The target is the HTH arsR-type domain-containing protein from Corynebacterium: MMDDGFMSSTPDPQRDTNSSGQQVGTEERLAAVEARVEALENAASEPSEANGFWVVDTLHKQRDQLPEGSVIFGGDLDAAGGHYSYQWQRPTEVLTDANQWADSFERLTALAHPVRGAILRRLLQSSAQVSDLIAEELVTSTSTAYHHLNALSQAGWIKKSGSGTYEIAPTRVIPLLTIISASEDH

The starting nanobody, numbered sequentially along its chain, is: QVQLVESGGGLVQPGGSLRLSCAASGFPDYPFLYYGMGWFRQAPGQGLEAVAAINGFGDGTYYADSVKGRFTISRDNSKNTLYLQMNSLRAEDTAVYYCAASPFGPGDHPDFYDYWGQGTLVTVSS

A model of the two together, with the target as the first chain:
């Protein structure tokens, strides 16, 4: 709602011989603003823009400098006892580099196990001690717990935050949820 | 080795303005364009607080609620330089300000950033 120096401070009543001028002028400007907003909303609704590829459109604008493109993900959420807001954008050439690929699959291998998946889902609620994981029946023994926790920790998914307490590494909360989302059945 | 050098800090009165700069160099694997950048600050007796962040192309930004509308983050990729324009400064903006870089992109948690500057002191006092 725009209002400029012609702004009358607005309250001019019915008996105004130019009330149609003031009232009409203000009403005409409001109608014009409403029409422009409507036009912008309709342009955003054009078949290509109405289908909402705002992230992809941004990446497309970058193709002159990234001719093979890029992948982006991000989040703004509360999980694992914290609040996280960030995004990552990676050029396609970085993601498909042979060394990066091998390193990434090493980390994914640690993630891809039913017991470790259950542990990670539990840690998305809050940090936990080994005794918590056993009491909640996520693992059957201390030996089994350390086997899985060490695998996750060495791959960088979790860290020990104090007196035997484990949590998801802050840098891994949104990446973990992104992987889960990308793995959904369509 | 990536090096980040902040400048532009100093003493300013409330309501004043400062512009911080962060000169970046020494990129081993990726050009500056690939790095997400952030400004963090630490006031006396306080923890580290995220102030603002910007993606590699400069078209995605984040601001802490406490600075929205007053601070503007920007970057000049041709000069490998990050900026923070700080307007309408308040006493609570007094802190050491740190420049930070990440090859993975910006976020609001210090662990997202691999490289840190030494910091520049901003004092807002009458």
């Amino acid at each position: 709602m725009m209002d400029d120096g012609f702004m009358s401070s607005t309250p001019d009543p019915q008996r105004d011989t130019n009330s149609s001028g003031q009232q009409v002028g203000t009403e005409e400007r409001l109608a014009a603003v409403e029409a422009r907003v409507e036009a912008l909303e309709n342009a955003a609704s054009e078949p290509s823009e109405a289908n909402g590829f705002w992230v992809v459109d941004t990446l497309h604008k970058q193709r002159d400098q990234l001719p093979e493109g890029s992948v982006i993900f991000g989040g703004d959420l509360d999980a694992a006892g914290g609040h996280y807001s960030y995004q990552w954008q990676r050029p396609t050439e970085v993601l498909t580099d042979a060394n990066q690929w091998a390193d990434s699959f090493e980390r994914l291998t640690a993630l891809a196990h039913p017991v470790r998946g259950a542990i990670l889902r539990r840690l998305l609620q809050s940090s936990a001690q080994v005794s918590d994981l056993i009491a909640e029946e996520l693992v059957t023994s201390t030996s089994t717990a350390y086997h899985h926790l060490n695998a996750l920790s060495q791959a960088g998914w979790i860290k020990k935050s104090g007196s035997g307490t484990y949590e998801i590494a802050p840098t891994r909360v949104i990446p973990l949820l992104t992987i889960i989302s990308a793995s959904e059945d369509h | 080795q990536v090096q980040l050098v902040e400048s532009g800090g100093g003493l300013v009165q409330p309501g004043g303005s400062l512009r911080l700069s962060c000169a970046a160099s020494g990129f081993p694997d990726y050009p500056f364009l690939y790095y997400g950048m952030g400004w963090f600050r630490q006031a006396p007796g306080q923890g580290l607080e995220a102030v603002a962040a910007i993606n590699g192309f400069g078209d995605g930004t984040y601001y802490a609620d406490s600075v929205k509308g007053r601070f503007t983050i920007s970057r000049d990729n041709s000069k490998n330089t990050l900026y923070l324009q700080m307007n309408s400064l308040r006493a609570e903006d007094t802190a050491v300000y740190y420049c930070a870089a990440s090859p993975f992109g910006p976020g609001d948690h210090p662990d997202f950033y691999d490289y840190w500057g030494q910091g520049t002191l901003v004092t807002v006092s009458s």

All structures and binding effects described here are inferred by computation, not measured.

Given F57N, the first mutant is expected to fall short of the starting design in binding. The binder's F57, in CDR2, rests against target Q62, Q65 and L66. The smaller, polar asparagine probably covers this patch less well, although its own placement is uncertain.

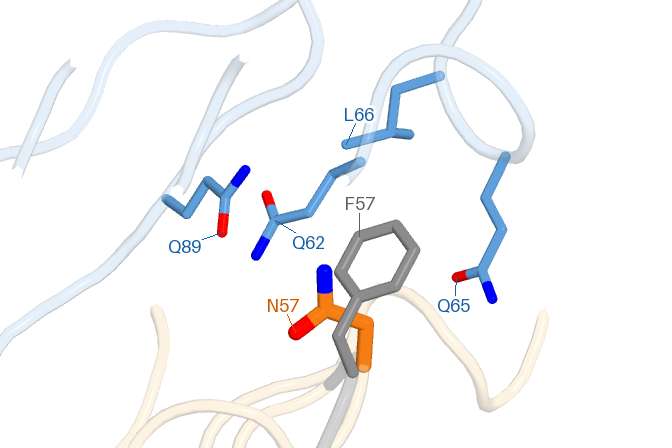
F57N near target Q62, Q65, L66 and Q89, with the old side chain gray, the new one orange and target residues blue. These views use one predicted model apiece and draw its polar contacts as dashes; a bond that most other predictions lack is treated as absent in the text.

Grafting F112Y onto the starting design leaves its predicted grip about the same. In CDR3, F112 lies against target Y86 and T171. Tyrosine keeps the aromatic ring and may do the same job, but there is no reliable structure to confirm this. The mutation is not kept.

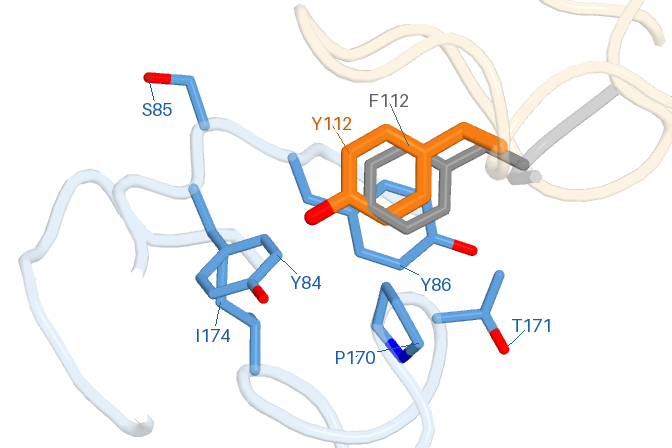
F112Y with target Y86, T171 and their neighbors.

Computed against the starting design, D108F comes out negative for binding. D108, in CDR3, touches target Y84 and S85 and hydrogen-bonds to the S85 backbone, including through its own backbone. A bulky ring may fit poorly beside this strand, though the mutant's contacts are unresolved.

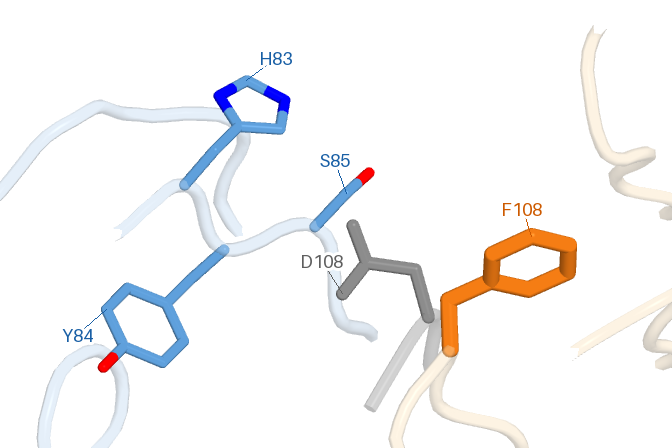
D108F beside target H83, Y84 and S85.

From what the model says, F57H likely diminishes binding. Histidine offers target Q62, Q65 and L66 a ring, but a smaller and more polar one. With no dependable pose, we can only infer that being aromatic is not enough here.

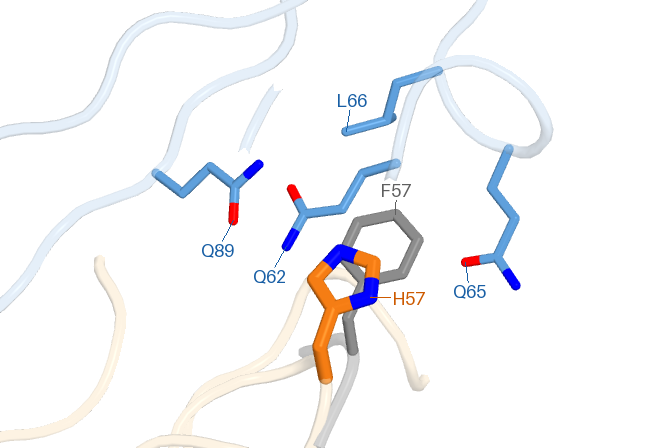
F57H near target Q62, Q65, L66 and Q89.

Predicted binding, given F104I+D108L, stays roughly level. In CDR3, F104 touches target W88 and R90, whereas isoleucine reaches only W88. Leucine at 108 makes no lasting contact, and binder P106 loses its backbone hydrogen bond with target Q87. The contacts do not explain why these losses cost so little, and neither mutation is kept.

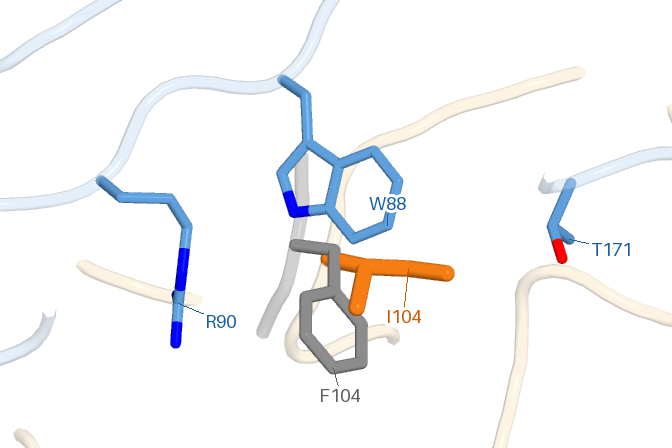
F104I with target W88, R90 and T171.

Given G105A+G107L, the mutant is expected to bind less well than the starting design. Both CDR3 glycines skim a target strand, G105 at Q87 and W88, and G107 at S85 and Y86. Side chains could crowd the strand or restrict the loop's shape, but the new arrangement is uncertain and neither mutation can be blamed alone.

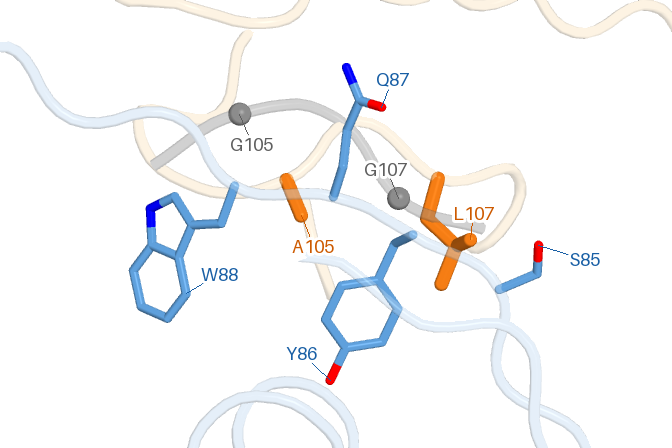
G105A+G107L along target S85, Y86, Q87 and W88.

Introducing D108N improves the modelled grip, making this the best design so far. Asparagine keeps aspartate's contacts with target Y84 and S85, including the hydrogen bonds to the S85 backbone. Since the contacts are alike, the gain may come from chemistry: a neutral amide is easier to bury than a charged carboxylate, and can donate hydrogen bonds as well as accept them.

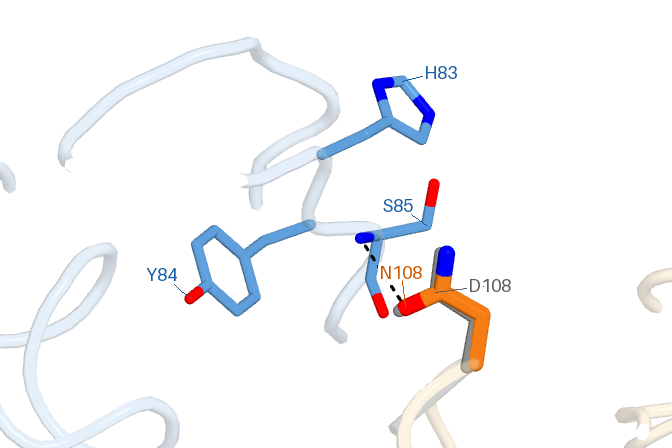
D108N beside target H83, Y84 and S85.

Compared with the D108N design, F57G has a negative computed effect on binding. Glycine removes the side chain that meets target Q62, Q65 and L66, and the binder cannot be placed with confidence. Together with asparagine and histidine, it suggests that this patch favors a large nonpolar group.

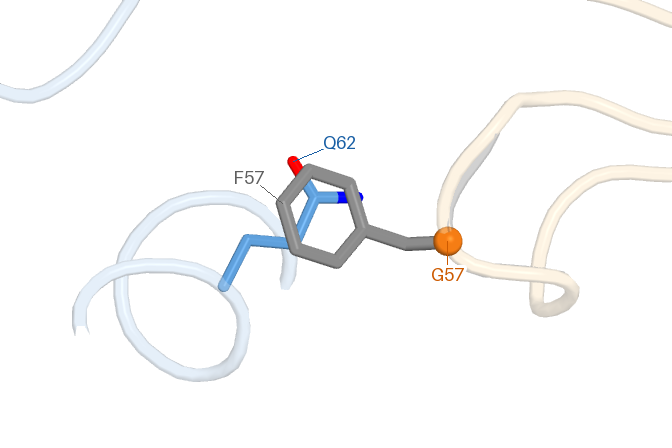
F57G near target Q62, with the old binder laid onto the new pose.

The model suggests that G105T weakens binding. G105 only grazes target Q87, and threonine's position is unclear. Its branched side chain may demand space or a backbone shape that the loop cannot easily supply.

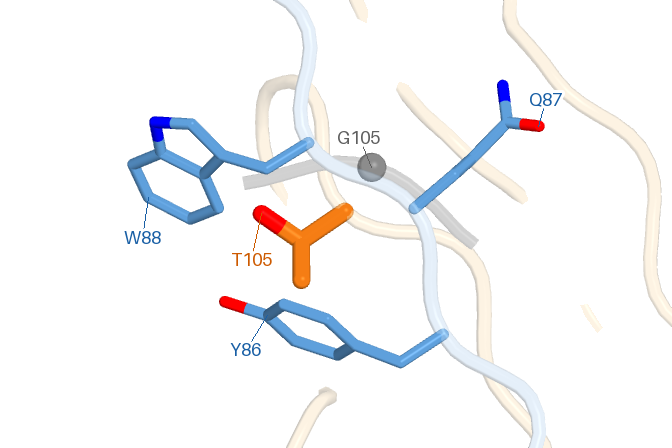
G105T with target Y86, Q87 and W88.

With D111I+F112L, predicted binding drops sharply. In CDR3, D111 forms a salt bridge with target K159, while F112 meets target Y86 and T171. The pair removes both the charge and the ring, and yields no trustworthy pose. Either loss could matter, and this mutant cannot separate them.

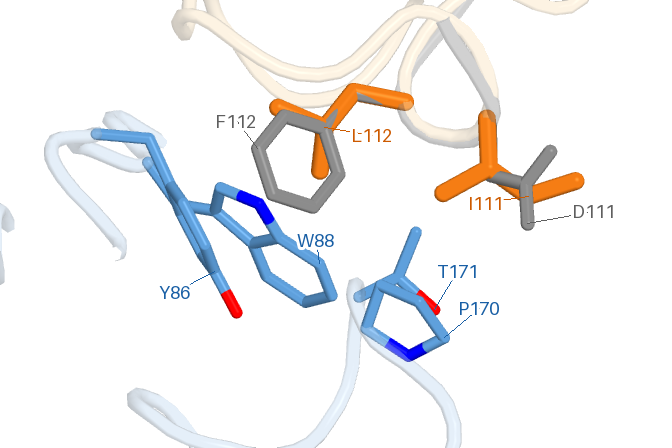
D111I+F112L near target Y86, W88, P170 and T171, with the old binder laid onto the new pose.

Given N108S, the mutant is expected to trail the best design so far in binding. N108 sits against target Y84 and S85 and bonds to the S85 backbone. Serine is also neutral and polar, but may be too short to stand in for the amide. Its contacts remain uncertain.

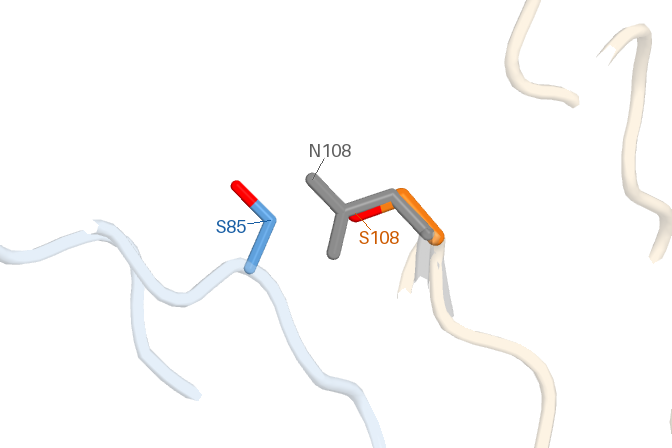
N108S near target S85, with the old binder laid onto the new pose.

Grafting P103F onto the best design so far leaves its predicted grip essentially unchanged. In that design, this CDR3 proline only brushes target W88 and R90. Phenylalanine leans on target R90 and V94 and makes a backbone hydrogen bond to R90. The added contacts bring no evident benefit, and proline stays.

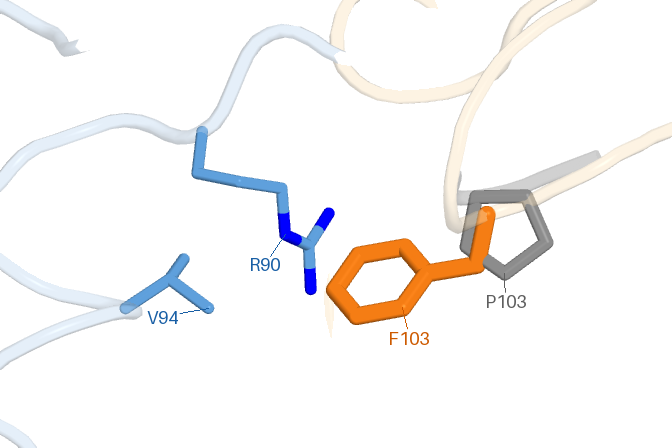
P103F with target R90 and V94.

Computed against the best design so far, Y34F is about flat for binding. Y34, in CDR1, touches target L66, P91 and V94 and hydrogen-bonds to E93. Phenylalanine retains only the L66 and P91 contacts, which suggests that the hydroxyl's bond adds little, perhaps because water serves as well. Tyrosine is retained.

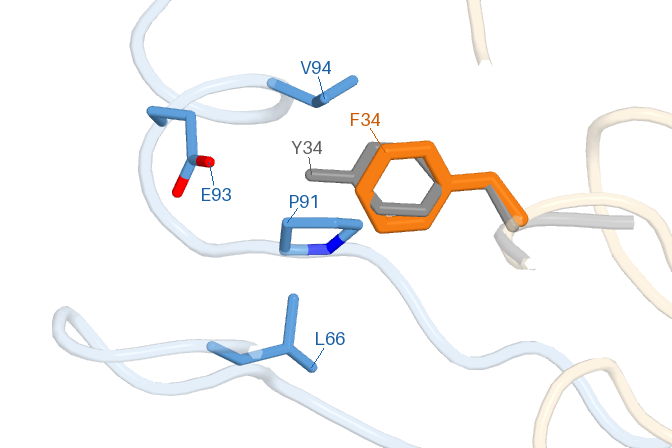
Y34F among target L66, P91, E93 and V94.

From what the model says, P106F likely enhances binding greatly, and it joins D108N in the best design so far. Phenylalanine preserves this CDR3 position's backbone hydrogen bond with target Q87 and also settles against that residue. Nearby, binder F104 gains a backbone-to-backbone hydrogen bond with target Q89 and contacts with P91 and V94. Proline restricts backbone shape, so replacing it may let the loop pair more fully with the target strand, while the ring adds contact surface.

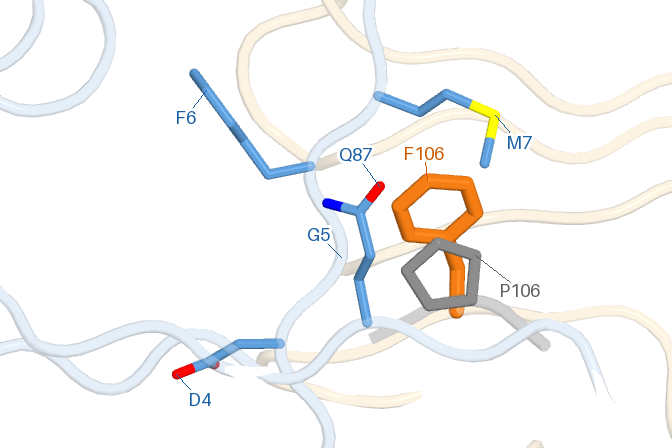
P106F with target Q87, D4, G5, F6 and M7.

Predicted binding, given S102R+F112Y, rises, and both mutations are carried forward. S102, in CDR3, has no stable target contact, whereas arginine reaches target W88, a plausible partner for its long chain and flat, charged tip. Y112 keeps the contacts with target Y86 and T171. The binder also shifts, and its D111 loses the salt bridge with target K159. The earlier neutral result for F112Y hints that arginine contributes, but it comes from a different background, so the credit stays with the pair.

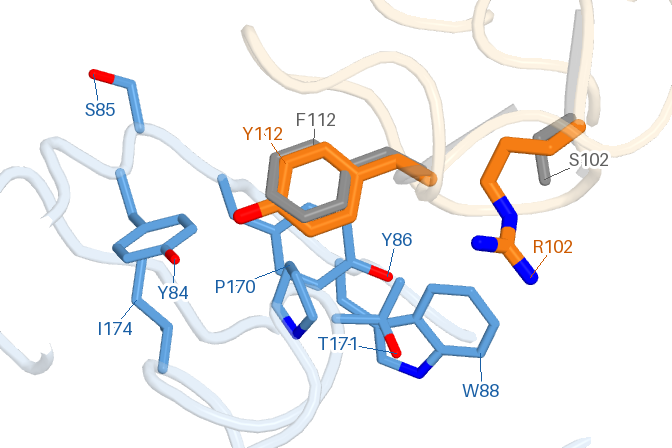
S102R+F112Y with target Y86, W88, T171 and their neighbors.

Given N108D+Y112F, the mutant is expected to fall short of the best design so far in binding. Either ring at 112 contacts target Y86 and T171. At 108, aspartate keeps the bonds to target S85 but loses the Y84 contact and a hydrogen bond that asparagine now makes to the target's H83 backbone. This fits the earlier preference for the amide, although the missing tyrosine hydroxyl may also count.

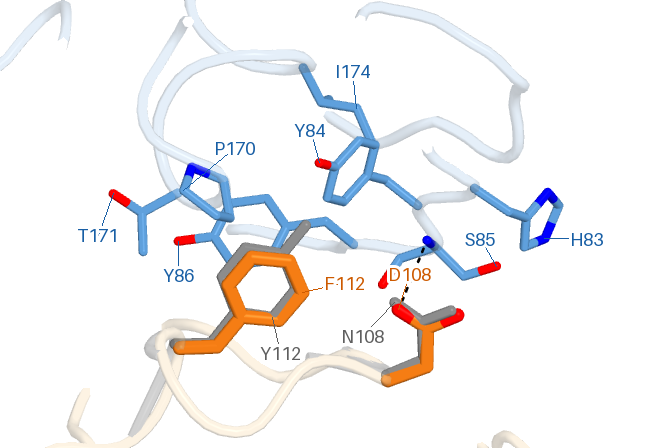
N108D+Y112F with target residues including H83, Y84, S85, Y86 and T171.

Introducing G105K greatly loosens the modelled grip. Glycine passes lightly over target Y86, Q87 and W88, while lysine presses against Y86 and W88. Binder Y34 also gains a hydrogen bond to the target's Q65 backbone, and binder D111 regains its salt bridge with target K159. These gains do not explain the result. As with threonine, the loop may pay for losing glycine's small size or flexibility.

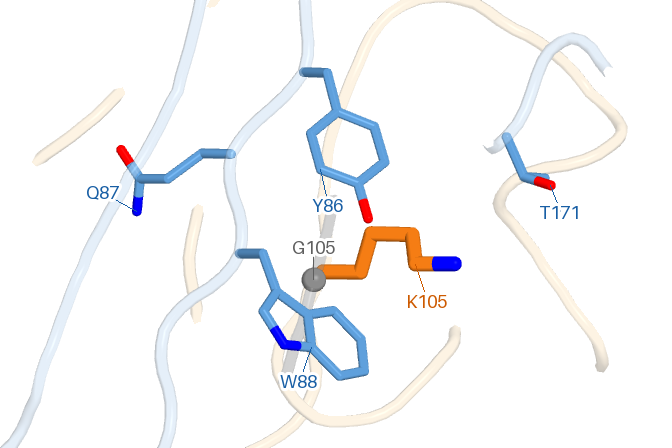
G105K with target Y86, Q87, W88 and T171.

Computed against the best design so far, Y112R is strongly negative for binding. Y112 lies against target Y86 and T171, and no convincing pose emerges with arginine. A flexible, charged chain probably suits this site poorly compared with the ring of tyrosine or phenylalanine.

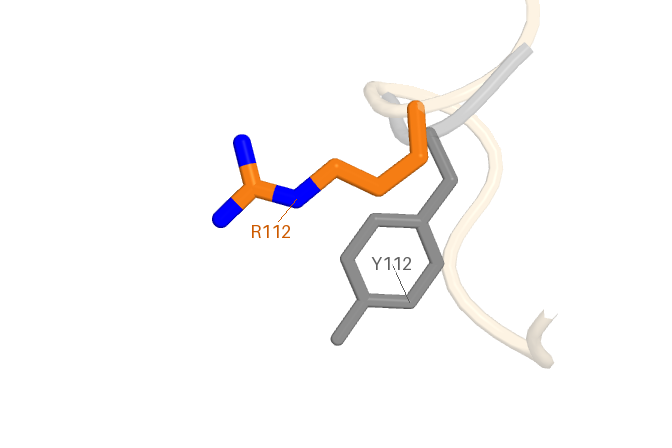
Y112R with the old binder laid onto the new pose and no target residue close enough to draw.

The best design overall carries S102R+P106F+D108N+F112Y. It is predicted to bind far better than the start, with moderate confidence in its interface. Its sequence is: QVQLVESGGGLVQPGGSLRLSCAASGFPDYPFLYYGMGWFRQAPGQGLEAVAAINGFGDGTYYADSVKGRFTISRDNSKNTLYLQMNSLRAEDTAVYYCAARPFGFGNHPDYYDYWGQGTLVTVSS

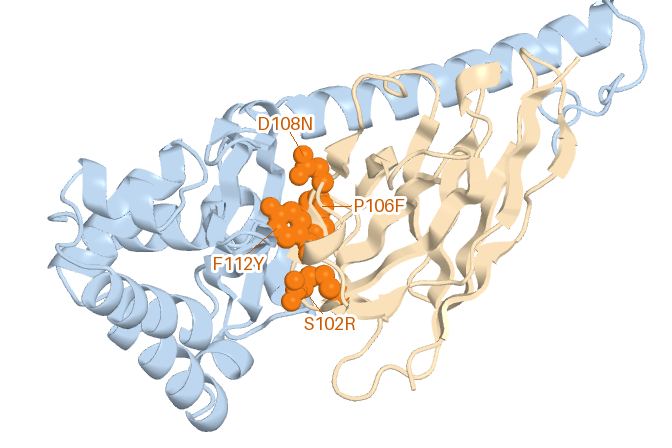
The final complex, with the target pale blue, the binder pale orange and side chains that differ from the start as orange spheres.

For this target, the predictions favor a CDR3 that runs along the strand from H83 to P91, with binder positions 104, 106 and 108 pairing backbone to backbone with target Q89, Q87 and S85. They favor phenylalanine over proline at 106, asparagine at 108 and glycine at 105. In the best design, F104 spreads across target W88 to P91 and V94, and R102, favored together with Y112, meets target W88. On either side, they favor phenylalanine at 57 against target Q62, Q65 and L66, and an aromatic ring at 112 against target Y86 and T171. Tyrosine or phenylalanine serves at 34, beside target L66 and P91.

The predictions argue against small or polar residues at 57, arginine at 112, serine or phenylalanine at 108, and side chains added at 105, even when they bring new contacts. G107L and D111I+F112L also deserve caution, though these mutations are seen only in combination.